Client: The target is a lipoyl-binding domain-containing protein from Pseudomonadota, possibly a single domain of it: MADLVVSSGFWVTRMLPEGTVEKWLVADGADVASDDPLVDLRIENQLVRLKSPDTGRLTIFAQQNSIVEPGTVVARVSHA

The starting minibinder is: DENYDRASREFLRAREDFIEARRELIRAIREGRPDALEALRRFLEAEERYRRARERFKEAQREELRRRLAQ

Here is the predicted structure of the unmutated complex.
Amino acid sequence: MADLVVSSGFWVTRMLPEGTVEKWLVADGADVASDDPLVDLRIENQLVRLKSPDTGRLTIFAQQNSIVEPGTVVARVSHA
Amino acid sequence: DENYDRASREFLRAREDFIEARRELIRAIREGRPDALEALRRFLEAEERYRRARERFKEAQREELRRRLAQ
């Protein structure tokens, strides 16, 4: 079981305290492999793509448009 | 989820208004405009609305997730 967590390193320029989920590249409940691209986050004028931390079933916590901040857990990848 | 969608729209609008108010303030200062204090007031008001909308949307996000996981 591995959580997909938003890293504080994405906030190089801090004009806004948060980002948002721009788009999920895979469906909630999908089977994903380690390093598969899963979601694009919008942080100010930059898109940041997060990849799967593990192989398993994806459970999405932060749907499209959701606010993300450093440390936000946006999803979980669980082994079957 | 209508509450989530409404809170999202209100947040995104408030954020855009805040960004625009910031841009206008910077412009007023750079150009030495006599209305710079009014631009500052509008910026601070927009910032407060943005912060409030952010908190409301974060609450809506938590409620939406709670409902989905309770299924």

Consultant: All structures and outcomes discussed here are computed predictions, and none is a laboratory measurement.

Client: What does F11M+R54Y do to the binder?

Consultant: It is predicted to weaken binding greatly. In the starting design, F11 on helix 1 rests against target E18 and I67, while R54 on helix 2 forms a salt bridge with that same glutamate. The variant has no reliable pose, so its contacts are unknown. Losing either the flat ring or the positive charge could be responsible.

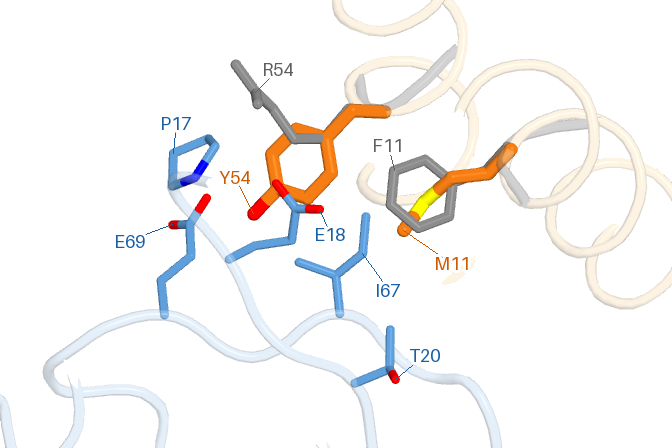
F11M+R54Y is overlaid on the earlier pose, with old side chains gray, new ones orange, and target P17, E18, T20, I67 and E69 blue. Dashes in these pictures mark polar contacts in a single prediction; some don't hold up in repeat predictions, and the text doesn't count them.

Client: How about Y50F+K58R, both on helix 2?

Consultant: This variant is far inferior by the score. Binder Y50 hydrogen-bonds to target E18, and K58 lies against target I67 while pairing with E69. Phenylalanine lacks the bonding hydroxyl, and arginine keeps the charge but has a broader tip. Both mutations look conservative, yet together they leave the binder without a dependable placement.

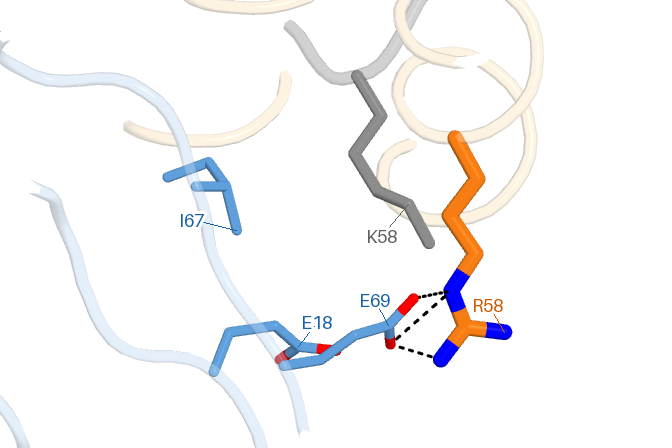
K58R is shown with target E18, I67 and E69.

Client: And Y4I, near the start of helix 1?

Consultant: Binding is predicted to be severely impaired. The tyrosine touches target Q63 and hydrogen-bonds to S66 and to the backbone of Q64 and S66. Isoleucine, whose contacts are unresolved, removes both ring and hydroxyl, so this variant cannot say which matters. Hydrophobicity alone appears insufficient.

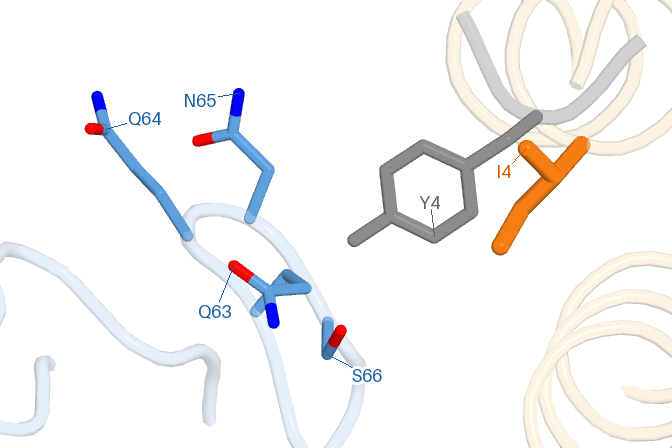
Y4I appears beside target Q63, Q64, N65 and S66.

Client: What happens with R15D?

Consultant: It is predicted to weaken binding sharply. From helix 1, R15 leans on target L16 and makes a salt bridge with E18. No trustworthy complex emerges with aspartate, plausibly because a short, negative side chain replaces attraction to that glutamate with repulsion.

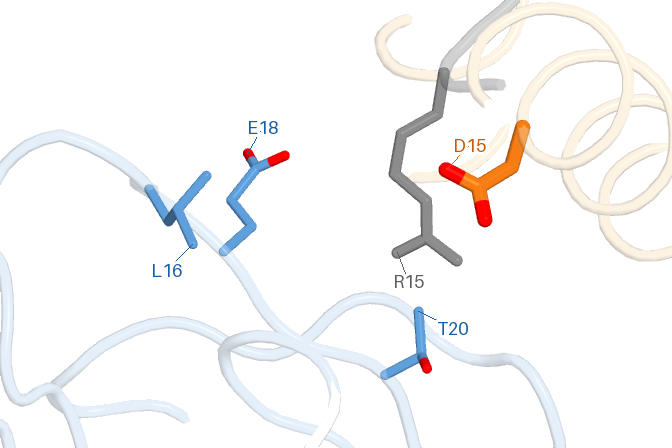
R15D is drawn with target L16, E18 and T20.

Client: How does F11Y+F57V fare?

Consultant: By the score, it is much inferior to the incumbent, which is still the starting design. Binder F57 on helix 2 covers target N65, S66 and I67, a stretch that valine is probably too small to span. Tyrosine adds a polar group where F11 meets target E18 and I67. The new arrangement is uncertain, and either mutation could be at fault.

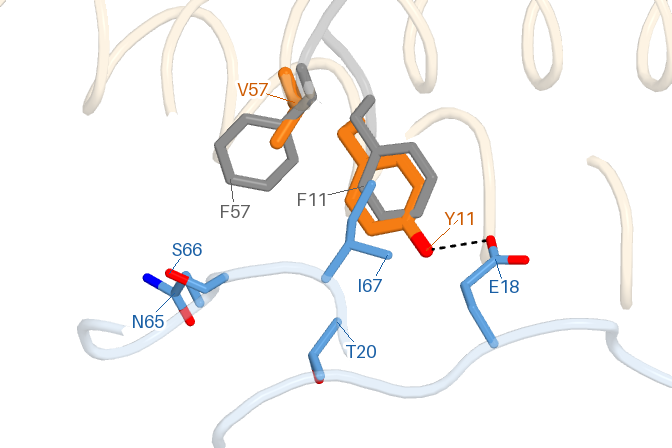
F11Y+F57V is shown among target E18, T20, N65, S66 and I67.

Client: What about Y4H?

Consultant: Histidine is predicted to impair binding heavily. The tyrosine's contacts with target Q63, Q64 and S66 give way to an ill-defined pose. Histidine is aromatic and can hydrogen-bond, but its ring is smaller and more polar. Taken with Y4I, this suggests that the site prefers a larger, less polar flat surface.

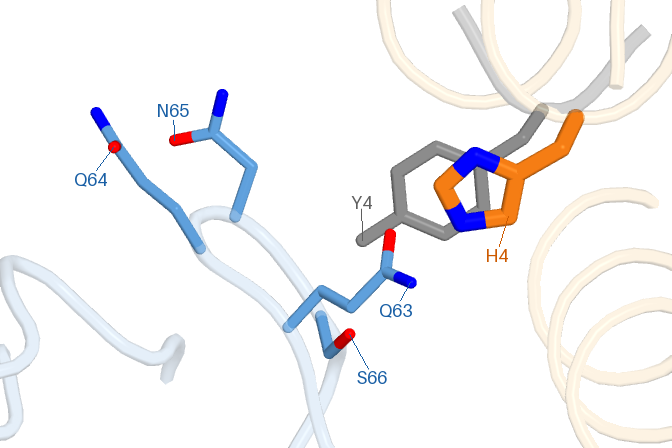
Y4H sits next to target Q63, Q64, N65 and S66.

Client: What is the effect of Q61W?

Consultant: It is predicted to weaken binding by a wide margin. Binder Q61, on helix 2, fits against target S66 and I67 and hydrogen-bonds to the I67 backbone. A slim amide suits an exposed strand backbone, and a bulky indole probably cannot reproduce that geometry, though its own position is undetermined.

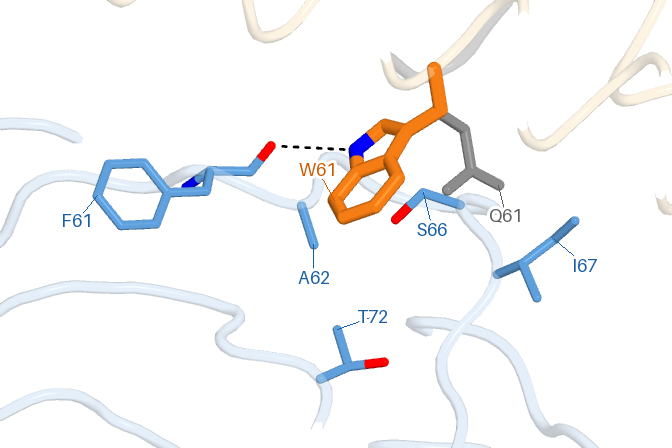
Q61W is displayed with target F61, A62, S66, I67 and T72.

Client: And F18L+Q61F?

Consultant: The pair is far inferior by the score, with no credible docked arrangement. Binder F18 on helix 1 normally contacts target L16, and leucine offers less surface there. Phenylalanine at binder position 61 has no side-chain group to bond with the backbone of target I67. That echoes Q61W, but the two mutations are not separated.

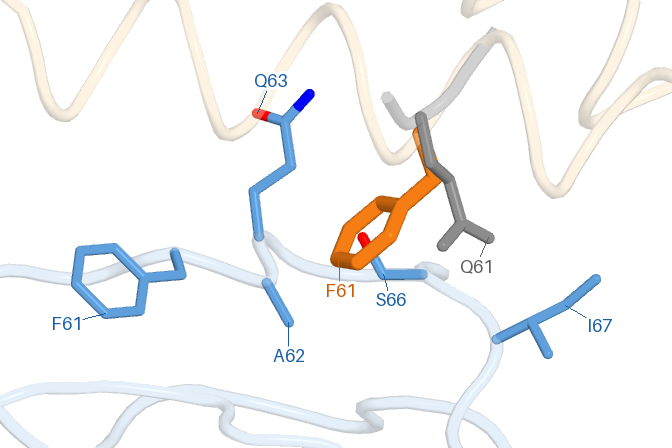
Q61F is superimposed on the earlier pose near target F61, A62, Q63, S66 and I67.

Client: What does L65F give?

Consultant: Binding is predicted to weaken substantially. Binder L65, late in helix 2, sits against F61 in a target loop. Two aromatic rings might be expected to pair well, but the variant cannot be placed with confidence. Perhaps leucine's shape fits where a larger, rigid ring does not.

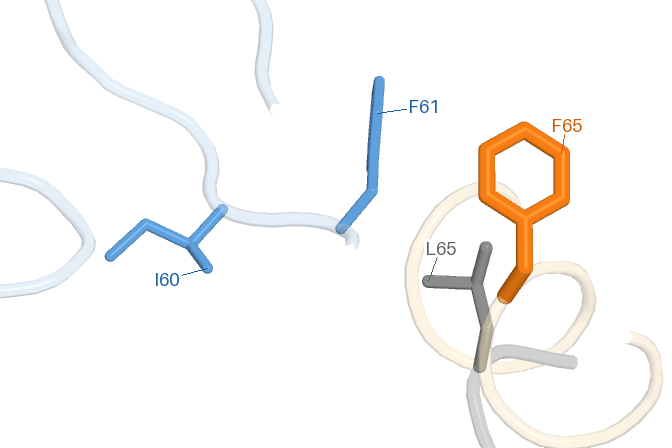
L65F is pictured with target I60 and F61.

Client: How about Q61W+R68I?

Consultant: This is predicted to impair binding greatly. Near the end of helix 2, R68 hydrogen-bonds to the backbone of target I60 and F61, which an isoleucine side chain cannot do. The bound pose is again unclear. Since Q61W is already very damaging alone, the result says little about R68I itself.

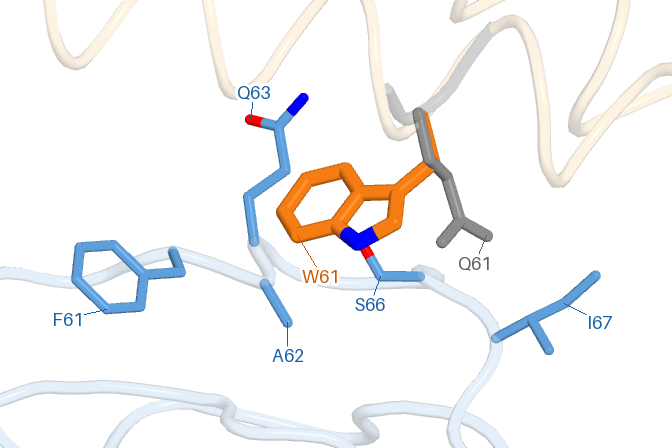
Q61W is laid onto the earlier pose beside target F61, A62, Q63, S66 and I67.

Client: Where does Y4M+F57Y land?

Consultant: It is markedly inferior by the score. Methionine removes the ring beside target Q63, and tyrosine adds a hydroxyl to the ring covering target N65, S66 and I67. Burying a hydroxyl without a partner can be costly, but with no settled pose, neither explanation can be confirmed.

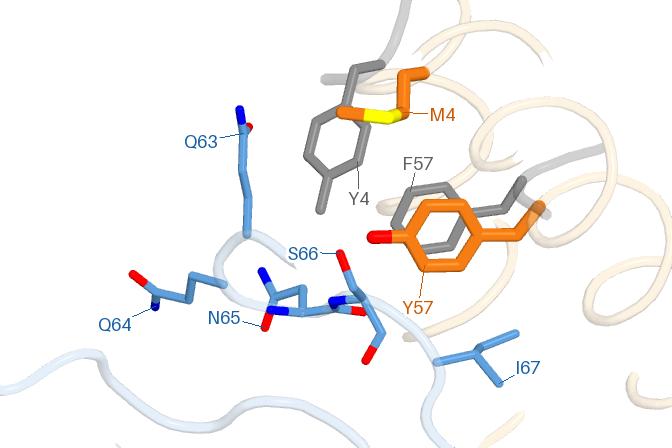
Y4M+F57Y appears with target Q63, Q64, N65, S66 and I67.

Client: And Y4F?

Consultant: It is predicted to strengthen binding, and this variant becomes the incumbent. F4 keeps the contact with target Q63 while giving up the hydrogen bonds to Q64 and S66. Elsewhere, binder R54 gains a contact with target P17. Given the isoleucine and histidine results, the six-membered ring seems to be what counts. The hydroxyl's bonds may not repay the cost of taking it out of water.

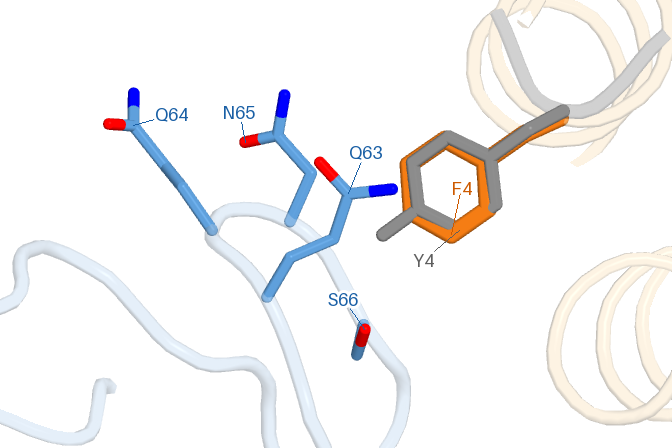
Y4F is shown alongside target Q63, Q64, N65 and S66.

Client: With F4 carried forward, what does Q61Y+E64Y do?

Consultant: It is predicted to weaken binding severely. In the incumbent, Q61 bonds to the backbone of target I67, and E64, a helical turn along, touches and hydrogen-bonds to target Q63. The tyrosines have no dependable contacts to compare. They may crowd this polar patch, consistent with the other variants carrying a ring at binder position 61.

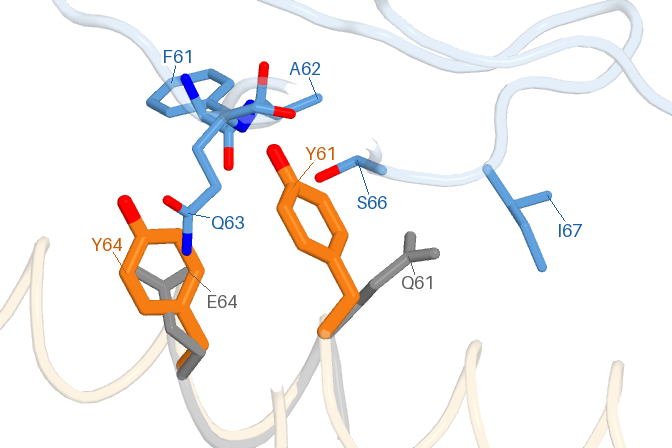
Q61Y+E64Y is overlaid on the earlier pose with target F61, A62, Q63, S66 and I67.

Client: What about F57Y+R68M?

Consultant: Against the incumbent, it is far inferior by the score, and its placement is unreliable. Methionine is long but cannot replace arginine's hydrogen bonds to the backbone of target I60 and F61. F57Y again adds polarity over target N65, S66 and I67, although it never appears alone, so its share is unknown.

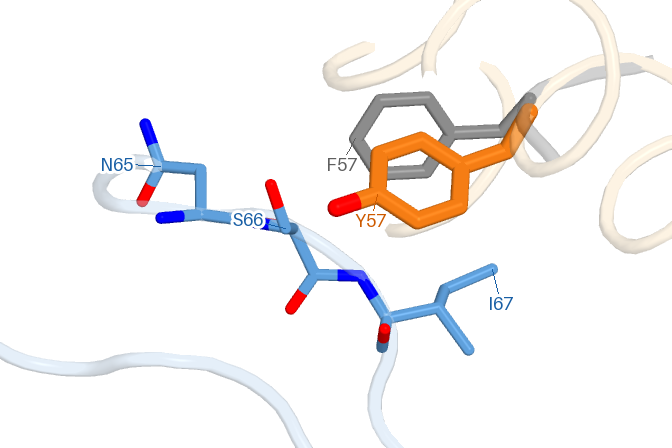
F57Y is set onto the earlier pose by target N65, S66 and I67.

Client: How does F4Q+F11Y compare?

Consultant: Binding is predicted to be strongly impaired. Glutamine trades the ring against target Q63 for a flexible polar chain, while tyrosine adds a hydroxyl near target E18 and I67. No clear complex results. That fits a preference for a ring at binder position 4, but F11Y could also contribute.

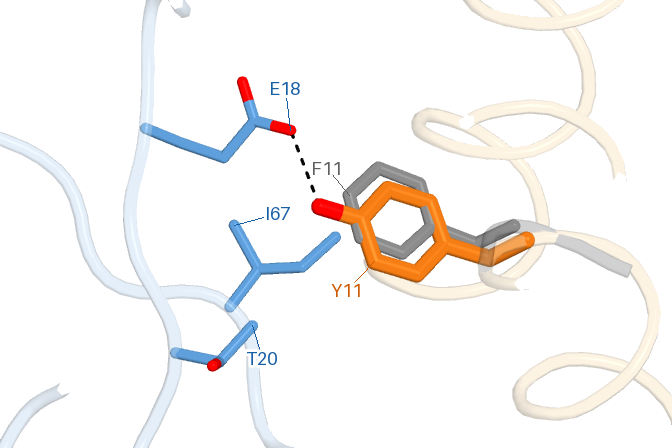
F11Y is drawn beside target E18, T20 and I67.

Client: And S8T+F11H, both on helix 1?

Consultant: They are predicted to weaken binding greatly, leaving the pose in doubt. Binder S8 only grazes target N65, and threonine adds a branch that helices tend to disfavor. Histidine makes the ring against target E18 and I67 smaller and more polar. Every replacement of F11 fares poorly, but always with a second mutation present.

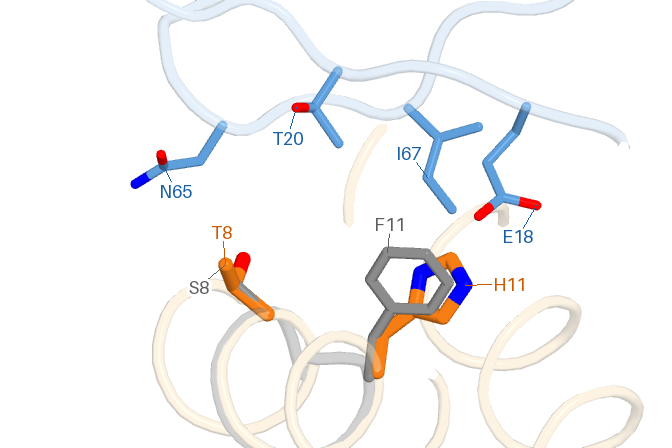
S8T+F11H is superimposed on the earlier pose among target E18, T20, N65 and I67.

Client: What happens with R22H?

Consultant: It is predicted to improve binding and joins Y4F in the incumbent. By this stage R22, farther along helix 1, only brushes target M15, whereas histidine settles against it. Binder I19 also gains a contact with target L16. A compact ring may suit this nonpolar part of the loop better than a long, charged chain.

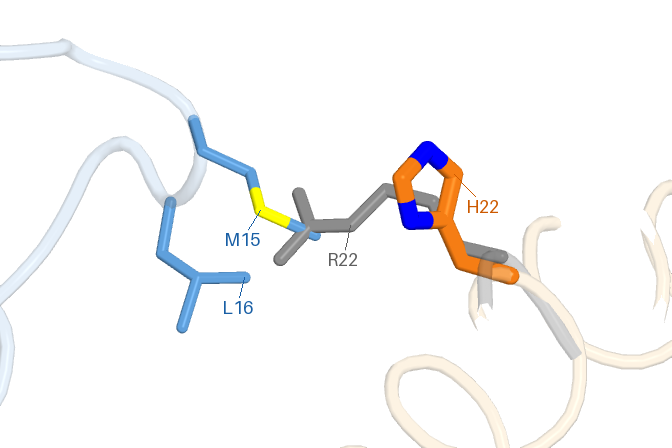
R22H is pictured with target M15 and L16.

Client: What about I19L+R23E?

Consultant: This variant is superior by the score, so both helix 1 mutations are kept. L19 contacts target L16, as isoleucine does, and neither residue at binder position 23 touches the target consistently. Binder R54 gains packing against target E18. These contacts do not clearly explain the gain. Leucine's greater helix preference or the altered surface charge might help, but neither mutation is isolated.

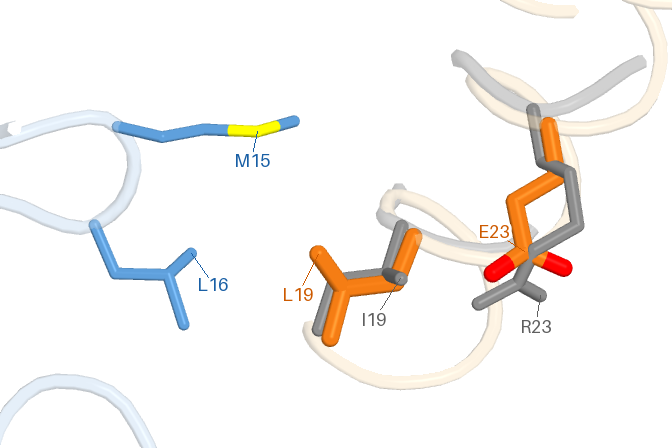
I19L+R23E is shown with target M15 and L16.

Client: Which design is best overall?

Consultant: The one carrying Y4F+I19L+R22H+R23E, which is far superior to the start by the score and has a confidently predicted interface. Its sequence is: DENFDRASREFLRAREDFLEAHEELIRAIREGRPDALEALRRFLEAEERYRRARERFKEAQREELRRRLAQ

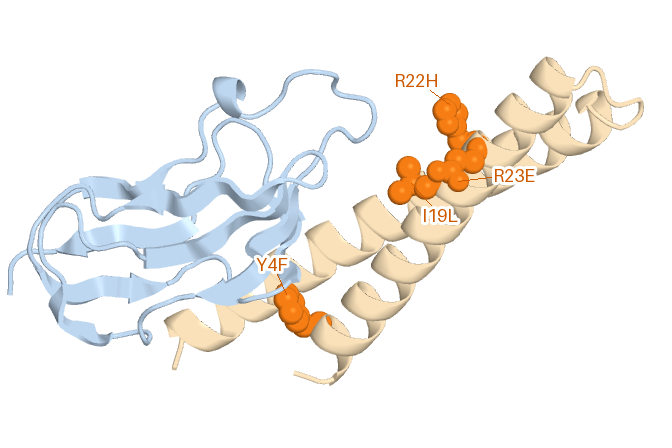
The whole final complex has the target in pale blue, the binder in pale orange, and side chains that differ from the start as orange spheres.

Client: What does this target want from a binder?

Consultant: The predictions favor nonpolar packing bordered by specific polar partners. Binder F11 and F57 cover target I67, while target E18 receives salt bridges from R15 and R54 and a hydrogen bond from Y50. Binder K58 pairs with target E69, E64 bonds to target Q63, and Q61 and R68 supply hydrogen bonds to the target backbone.

Single mutations give the clearest preferences on the binder: phenylalanine at 4, arginine over aspartate at 15, histidine over arginine at 22, glutamine over tryptophan at 61, and leucine over phenylalanine at 65. Support for the other positions rests on modelled contacts and paired mutations.

The predictions disfavor an acid facing target E18, bulky rings at binder positions 61 and 65, and loss of the six-membered ring at 4. They favor keeping the central contacts intact and refining the edges, with F4 against target Q63 and N65, and binder F18, L19 and H22 around target M15 and L16.